The binder covers a mostly helical face of a protein adenylyltransferase from Microbacteriaceae. Helices and a neighbouring loop form this surface, which mixes aliphatic and aromatic side chains with polar and charged ones. The binder is a helical minibinder of 63 residues.

Target sequence: MSVDDKYTYPGSGGVLINAAGIRDHAQLDEAMNDVASVVLAKIYTEPAPERLDLEYLRGIHVRMFGDLLPGIAGRIRDVDVQATGTGIPYCRPDFIEVNLDTLFRKLEREDYLTGLDPDTFTERLADRWGELSAIHPWRDGNTRSQSMFVAALAQRAGHPIDWASVDVDELRHHRLQAVVAPTAPSPCTSERT

Starting binder sequence: MKKEELERIKKEFKERLKEFAKENPQFSPEEIEMMENIYMVLVLNFGYYGIDKFLEIMKELLS

Co-folded model of the target and the binder:
């Protein structure tokens, strides 16, 4: 995240080129949250999607960021990205598509986690969310778009997430485990050091 | 986000939501509950917690 590349303004310390011309990290992050929150509210009131596939996930990202970040919205990244704070690299670009295909085929074979008791569902959802998080297919906006996909998956499975009741320590544990859990290393990373 | 900060934000939001519901009797209890759940998605996953900005968005979308 603080690394300049072809998607950032030169010398900015990682500020993505954007349609609003924002050159400040905090201001851009706020703008991203603003546009994503409008889409979140709209999606929350819309009918459930017909298909929970890669195109649905991509569509969330495009809806959220297509206007503000046209250079990255819906585009599988071609640069390396690391988890903030830990420096653990996400899936290398060459492996993103095959790992997305593997993940979505797995979801399809599991009938999108339907028919599971709450405890089994929770464990399985955490695993799939962790896998998706480690893939990290977009240059930015992954957590924001993925949380909506996960919410839709949970609702379809009959276990809608009651976000008002979520234990923040439990949520942080699951997301942190997905990022820093080397005991089940992502097949996305060909070089871990 | 720290647990203490989250609890403070939840308390502040619940207080403001009560006022909002009184100011906007057109919204059903179910719609008010939905607004709370959506706000918690923002705080837990996006870090977004501008309460009055959120409530303005919800009022426009659900009107």

Every structure here is computed, and every verdict rests on a prediction, not on a measured affinity. Each candidate is made from the working design, the best so far, and compared with it. Substitutions are always in the binder.

## Candidate 1

Binder Met34 rests on target Tyr44 and Thr45, and binder Leu44 on target Trp163, Val166 and Val168. Binder Phe46 lies against target Asn33, Ala36, Leu40 and Arg144. What does M34F/L44M/F46L do?

Result: The candidate comes out behind in the prediction. The binder has no reliable placement, so contacts cannot show which substitution is responsible.

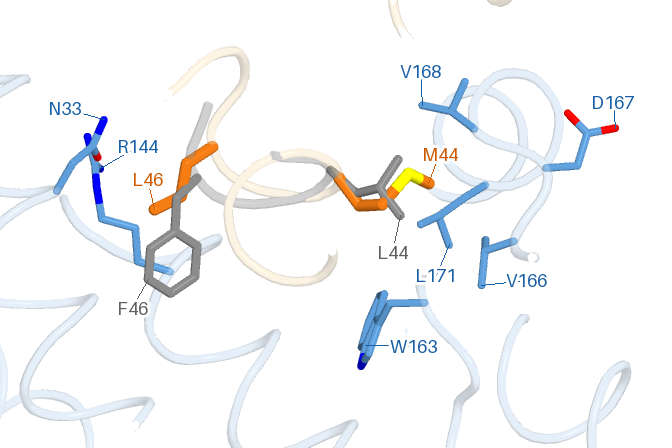
L44M and F46L near target Trp163, Val168 and Arg144, with old side chains gray, new ones orange and target residues blue. In every panel, a dashed line is a polar contact in that particular model; the text counts only contacts that most of the models share.

## Candidate 2

Binder Met34, in the second helix, touches target Tyr44 and Thr45. How does M34L fare alone?

Result: Predicted binding is about the same, and the starting design stays. Leucine keeps target Tyr44 and lets go of Thr45, suggesting that this second contact matters little.

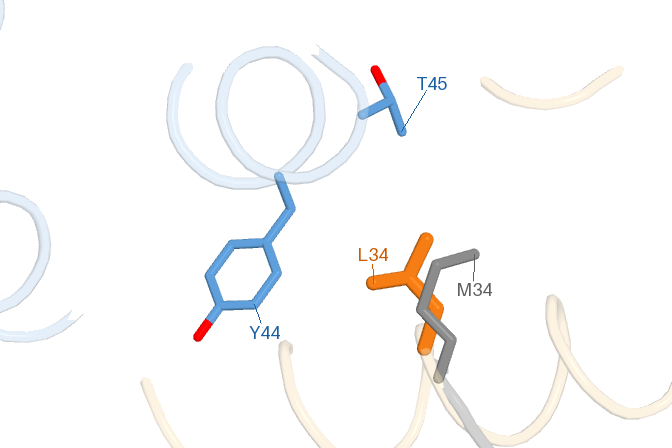
M34L beside target Tyr44 and Thr45.

## Candidate 3

Binder Leu6 touches target Val168, binder Leu44 meets target Trp163, Val166 and Val168, and binder Leu61 covers target Ala41 and Lys42. What follows from L6V/L44H/L61M?

Result: The prediction is essentially unchanged, and nothing carries forward. Binder Val6 and Met61 retain the old partners. Binder His44 loses target Val168 but hydrogen-bonds to the Trp163 backbone, perhaps an even trade.

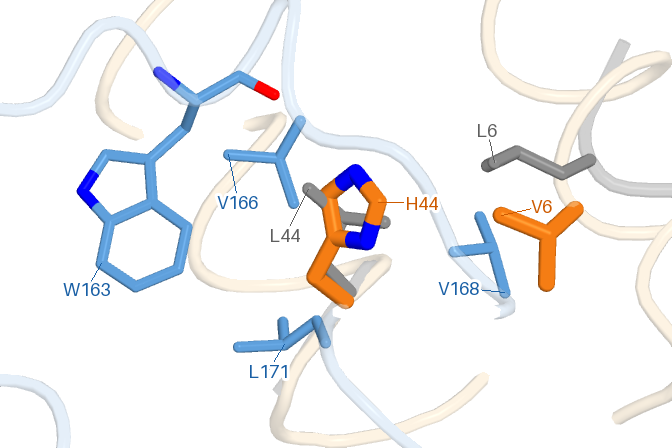
L44H and L6V near target Trp163, Val166 and Val168.

## Candidate 4

Binder Leu42 sits on target Ser37 and Leu40, and binder Leu61 on target Ala41 and Lys42. Binder Asn45 touches target Ser147 and Trp163 and hydrogen-bonds to Arg175. How does L42A/N45K/L61F compare?

Result: It underperforms in silico, with no dependable model of the complex. Alanine offers less hydrophobic surface, and lysine may be repelled by target Arg175, but neither explanation is tested alone.

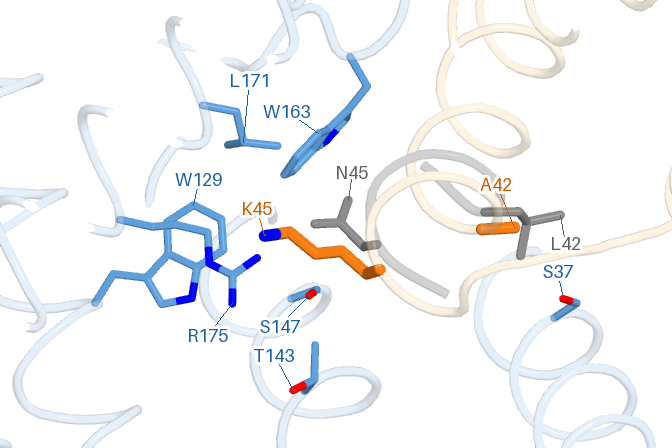
N45K and L42A near target Ser37, Ser147, Trp163 and Arg175.

## Candidate 5

Binder Val41 contacts target Leu40 and Trp163, binder Phe46 lies by target Ala36 and Arg144, and binder Lys53 forms a salt bridge with target Asp34. What happens with V41K/F46T/K53V?

Result: Predicted binding is much weaker, and the binder's position is uncertain. Placing a charge among hydrophobic residues, removing a ring and giving up a salt bridge could each contribute.

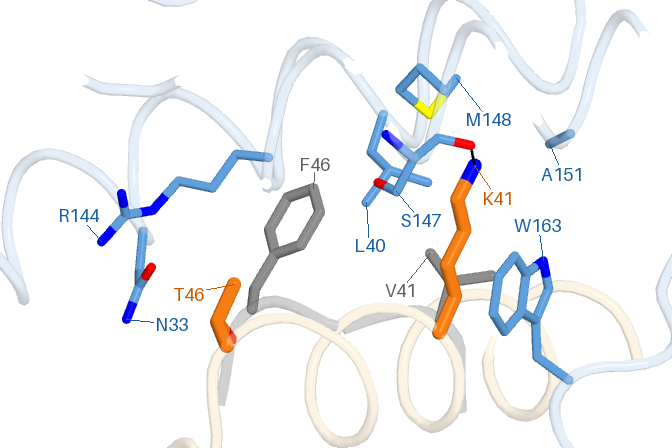
V41K and F46T near target Leu40, Arg144 and Trp163.

## Candidate 6

Binder Ile57, in the third helix, only grazes target Ser37 and Val38. Does I57V, one carbon smaller, matter?

Result: The candidate comes out level and is not kept. Valine still brushes target Val38, and there was probably little contact to lose.

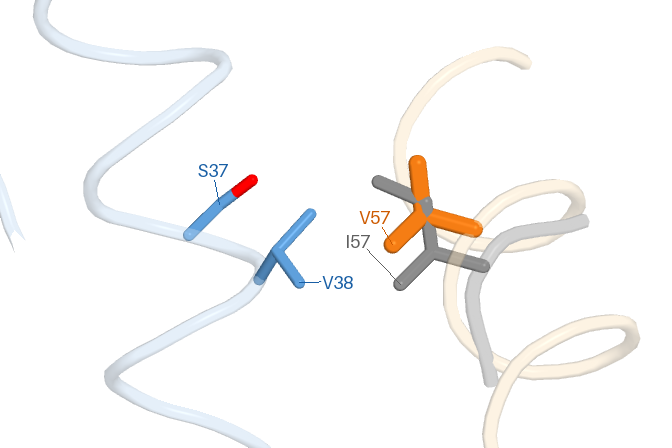
I57V beside target Ser37 and Val38.

## Candidate 7

Binder Val41 touches target Leu40 and Trp163, binder Ile57 skims target Ser37 and Val38, and binder Leu61 covers target Ala41 and Lys42. Where does V41S/I57L/L61I land?

Result: It comes out far ahead in the prediction and becomes the working design. Binder Leu57 now sits against target Val38, Ile61 keeps the old partners, and Ser41 retains only target Trp163. Elsewhere, binder Asn37 gains a hydrogen bond to the backbone of target Ile161. The helices may be seating better, though no single substitution can take the credit.

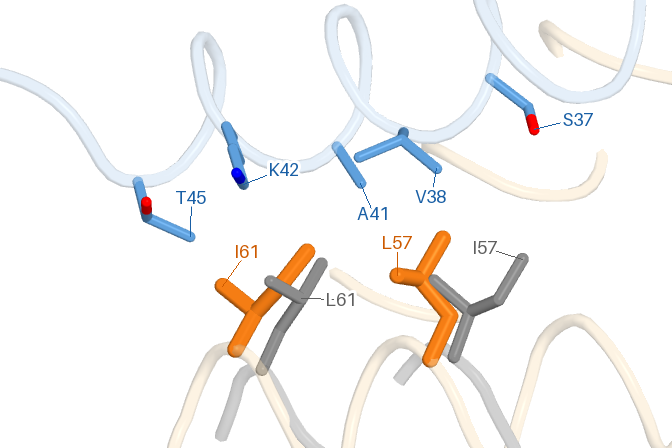
L61I and I57L near target Val38, Ala41 and Lys42.

## Candidate 8

In the working design, binder Met58 hardly reaches target Ala41. What does the larger, aromatic M58Y bring?

Result: The candidate is predicted to bind much more weakly. Tyrosine lies against target Ala41 and hydrogen-bonds to its backbone, but binder Lys3, Met34 and Glu36 lose target Val168, Thr45 and Ala164, respectively. The ring may shift the whole binder, so a new local bond need not mean a better interface.

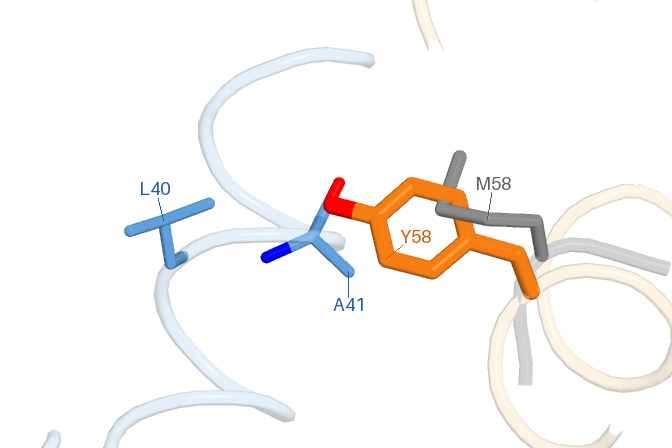
M58Y beside target Leu40 and Ala41.

## Candidate 9

Binder Ser41 touches only target Trp163. What is the effect of S41H?

Result: Predicted binding is stronger, and His41 joins the working design. It contacts target Leu40, Tyr44, Ser147, Met148 and Trp163, hydrogen-bonding to Tyr44, Ser147 and Trp163. Because this substitution comes alone, the gain belongs to it. The imidazole ring likely fills a pocket that serine leaves open while satisfying the polar groups in its lining.

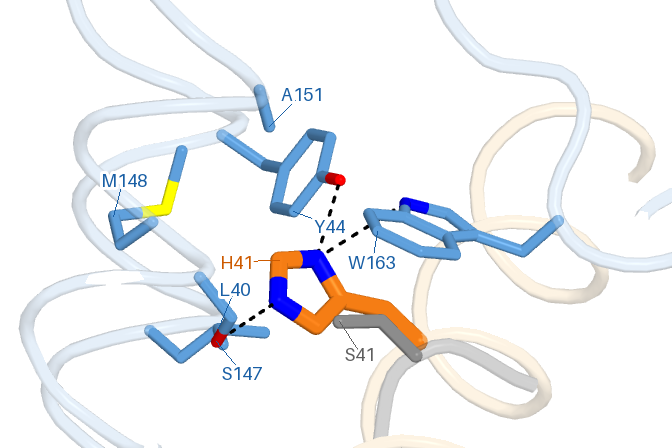
S41H among target Leu40, Tyr44, Ser147, Met148 and Trp163.

## Candidate 10

Binder Met34 now touches target Thr45, and binder Phe46 meets target Asn33, Ala36, Leu40 and Arg144. Binder Tyr49, in a loop, rests on and hydrogen-bonds to target Ser37. What comes of M34L/F46L/Y49V?

Result: There is no clear change in silico, so the working design stands. Binder Leu34 reaches target Tyr44, Leu46 keeps target Ala36 and Arg144, and Val49 scarcely meets target Ser37. These changes may each be minor, or they may cancel.

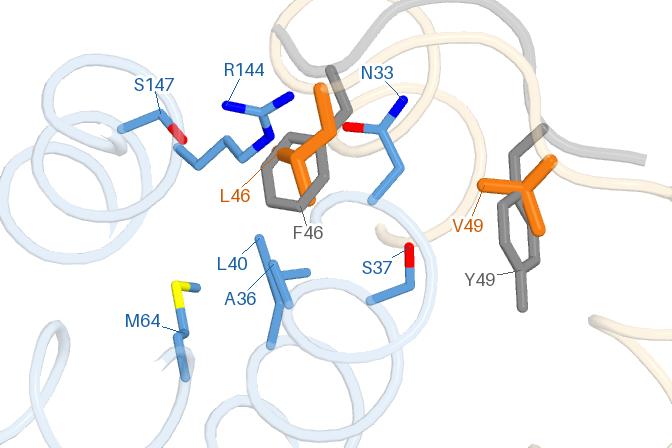
F46L and Y49V near target Ala36, Ser37 and Arg144.

## Candidate 11

Binder Ile38 lies on target Ala41 and Tyr44, binder Met40 on target Trp163 and Ala164, and binder Phe46 on the patch around target Arg144. How does I38F/M40G/F46I perform?

Result: It falls far behind in the prediction. Binder Phe38 adds target Leu40 and Ile46 keeps the old packing partners, but Gly40 has almost no contact. Glycine is a plausible cause, since it removes a side chain and tends to destabilize helices, though it is not isolated.

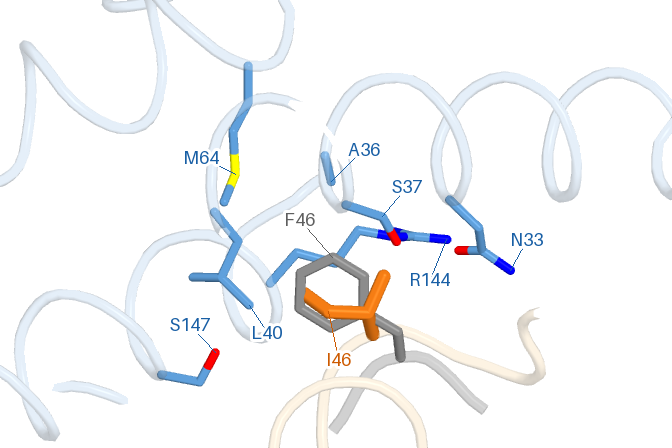
F46I near target Asn33, Ala36, Leu40 and Arg144.

## Candidate 12

The backbone of binder Met1 hydrogen-bonds to target Arg172. Does an acidic terminus, M1D, make a difference?

Result: Predicted binding barely moves, and methionine stays. Aspartate makes no lasting target contact, which suggests that this terminal bond contributes little.

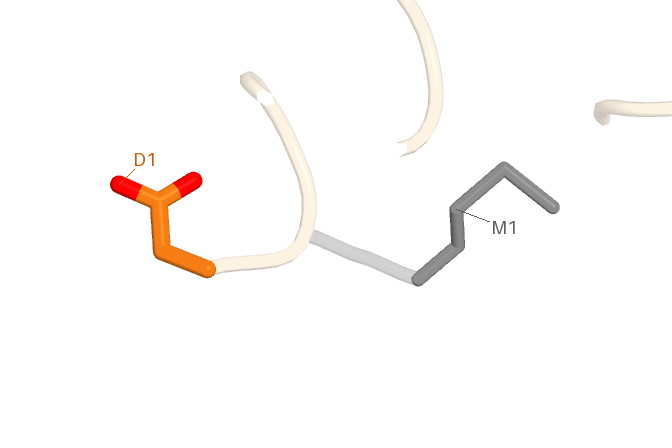
M1D, with the old binder laid onto the new pose and no target residue close enough to be drawn.

## Candidate 13

Binder His41 hydrogen-bonds to target Tyr44, Ser147 and Trp163. Binder Leu42 covers target Ser37 and Leu40, and binder Phe46 spans target Asn33, Ala36, Leu40 and Arg144. What does H41F/L42K/F46L do?

Result: It underperforms badly in silico. Binder Phe41 occupies the pocket without histidine's hydrogen bonds, Lys42 bonds to target Ser37 but loses Leu40, and Leu46 retains only target Arg144. Candidate 10 tolerates F46L, so suspicion falls mainly on the other two substitutions.

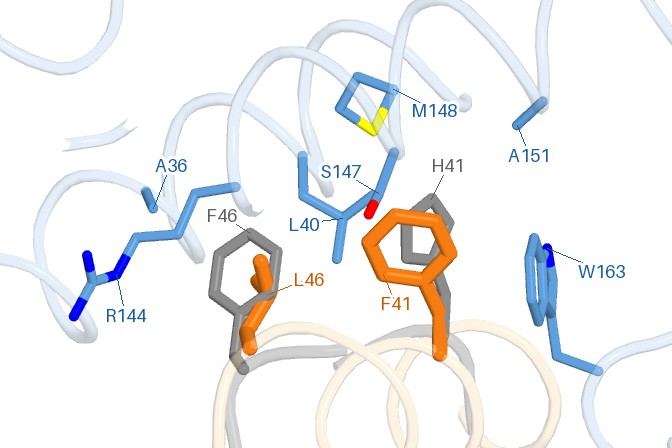
H41F and F46L near target Leu40, Arg144, Ser147 and Trp163.

## Candidate 14

Binder Met34 and Leu62 both touch target Thr45, while binder Leu42 meets target Ser37 and Leu40. How does M34T/L42F/L62E fare?

Result: Predicted binding is far weaker. Binder Thr34 and Glu62 have no stable target contact, whereas Phe42 keeps the old partners. Lost hydrophobic cover around target Thr45 may be responsible, as may the added bulk at binder position 42.

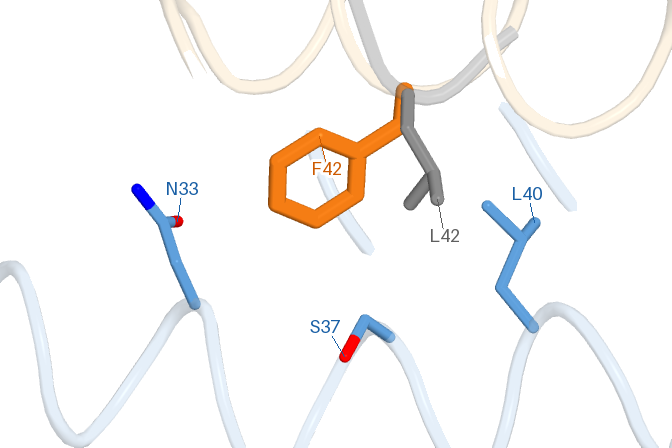
L42F beside target Ser37 and Leu40.

## Candidate 15

Binder Ile38 contacts target Ala41 and Tyr44, binder Lys53 pairs with target Asp34, and binder Leu62 touches target Thr45. What follows from I38Y/K53S/L62I?

Result: The candidate comes out far behind in the prediction. Binder Tyr38 keeps only target Tyr44, the salt bridge disappears, and binder Ile62 and Met34 both miss target Thr45. The loss may reflect several weakened contacts together.

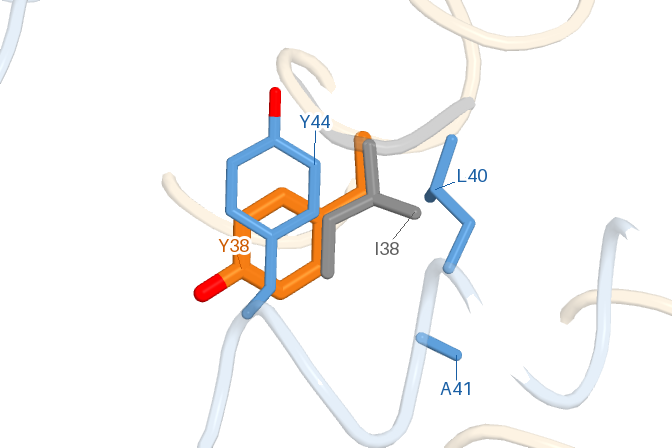
I38Y near target Leu40, Ala41 and Tyr44.

## Candidate 16

Binder Met34 touches target Thr45, binder Leu42 touches target Ser37 and Leu40, and binder Phe46 meets target Asn33, Ala36, Leu40 and Arg144. Where does M34L/L42I/F46L land?

Result: It is predicted to bind more tightly and becomes the working design. Binder Leu34 moves to target Tyr44, and Ile42 keeps the old partners. Binder Leu46 lies against target Ala36, Ser37, Leu40 and Arg144, its backbone hydrogen-bonding to Arg144. Binder Lys3 gains a salt bridge with target Asp169. Candidate 10 shares M34L/F46L without a gain, so the difference probably lies in adding Ile42, keeping Tyr49, or both.

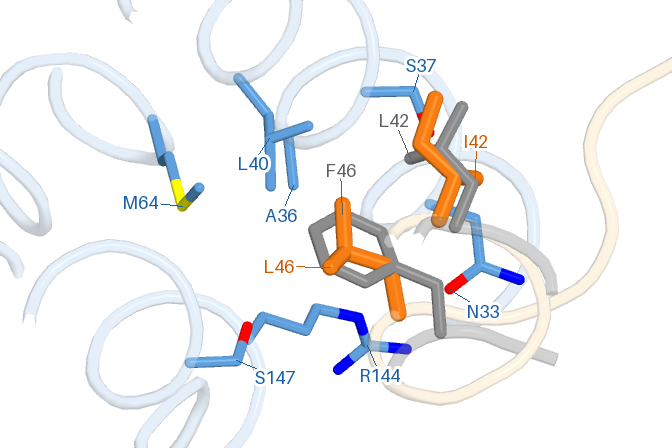
F46L and L42I near target Ala36, Ser37, Leu40 and Arg144.

## Candidate 17

Binder His41 bonds to target Tyr44, Ser147 and Trp163, binder Leu46 sits between target Ala36 and Arg144, and binder Leu57 rests on target Val38. What happens with H41Y/L46W/L57V?

Result: Predicted binding is much weaker. Binder Tyr41 hydrogen-bonds to target Ser147 and the Met148 backbone, but not to Tyr44 or Trp163. Binder Trp46 also bonds to target Ser147, and Val57 keeps target Val38. Binder Asn37 loses its bond to target Ile161, hinting that the larger rings displace the second helix.

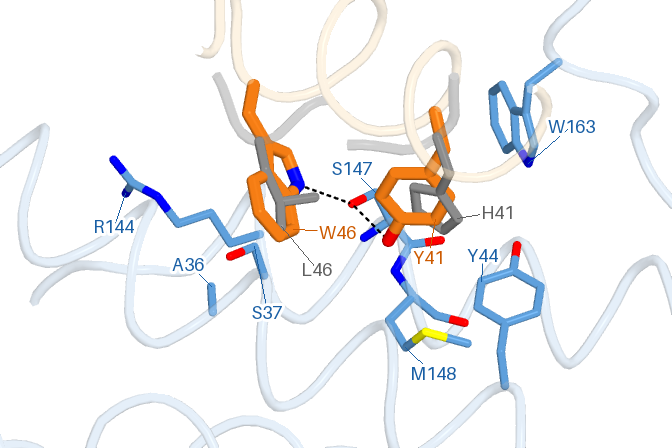
H41Y and L46W near target Tyr44, Arg144, Ser147 and Trp163.

## Candidate 18

Binder Ile38 lies on target Ala41 and Tyr44. Binder Asn45 touches target Ser147 and Trp163 and bonds to Arg175, while binder Leu46 meets target Ala36, Ser37, Leu40 and Arg144. How does I38V/N45F/L46F compare?

Result: The two are about even in the prediction, so the working design stays. Binder Val38 keeps the old partners, and Phe46 adds target Met64. Binder Phe45 gives up the bond to target Arg175 but reaches Trp129 and Leu171. Added hydrophobic contact may offset the lost polar one.

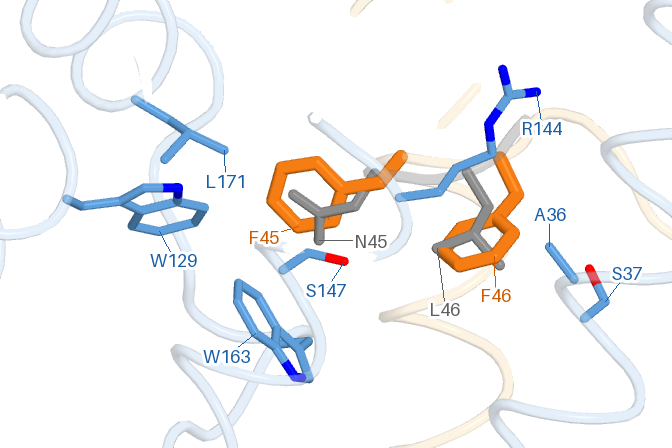
L46F and N45F near target Trp129, Arg144, Trp163 and Leu171.

## What the predictions favor

The best design is candidate 16, which carries M34L/V41H/L42I/F46L/I57L/L61I relative to the start. It comes out far ahead of the starting binder in the prediction, with a confidently modelled interface.

Final binder sequence: MKKEELERIKKEFKERLKEFAKENPQFSPEEIELMENIYMHIVLNLGYYGIDKFLELMKEILS

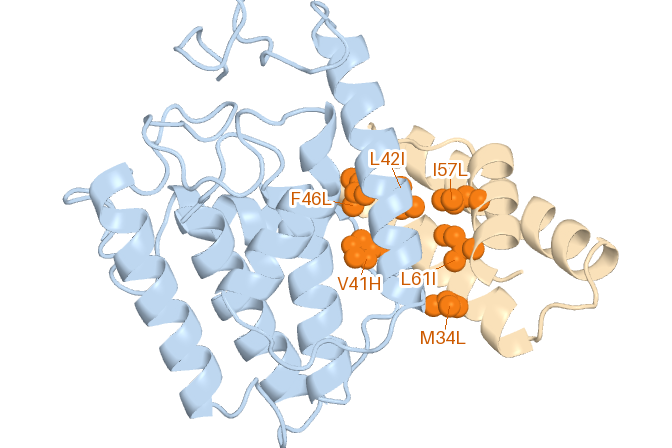
The whole final complex, with the target pale blue, the binder pale orange and side chains that differ from the start as orange spheres.

The binder's second helix carries most of the interface. The clearest predicted preference is histidine at binder position 41, a compact ring that both packs and hydrogen-bonds among target Tyr44, Ser147 and Trp163. Nearby, binder Asn37 bonds to the target backbone, and binder Met40 and Leu44 cover target Trp163. Binder position 45 appears to accept asparagine or phenylalanine.

Along the target helix from Ala36 to Thr45, the predictions favor medium-sized hydrophobic side chains: leucine at binder positions 34, 46 and 57, and isoleucine at 38, 42 and 61. Phenylalanine also serves at 46. At the edges, binder Lys3 and Lys53 pair with target Asp169 and Asp34, and binder Tyr49 covers target Ser37.

The firmest thing to avoid is tyrosine at binder position 58, which sharply weakens predicted binding on its own. Other warnings come from combined substitutions and are less certain: lysine or larger rings at 41, glycine at 40, aromatic rings at 38, alanine, lysine or phenylalanine at 42, and replacement of binder Lys53 or Leu62.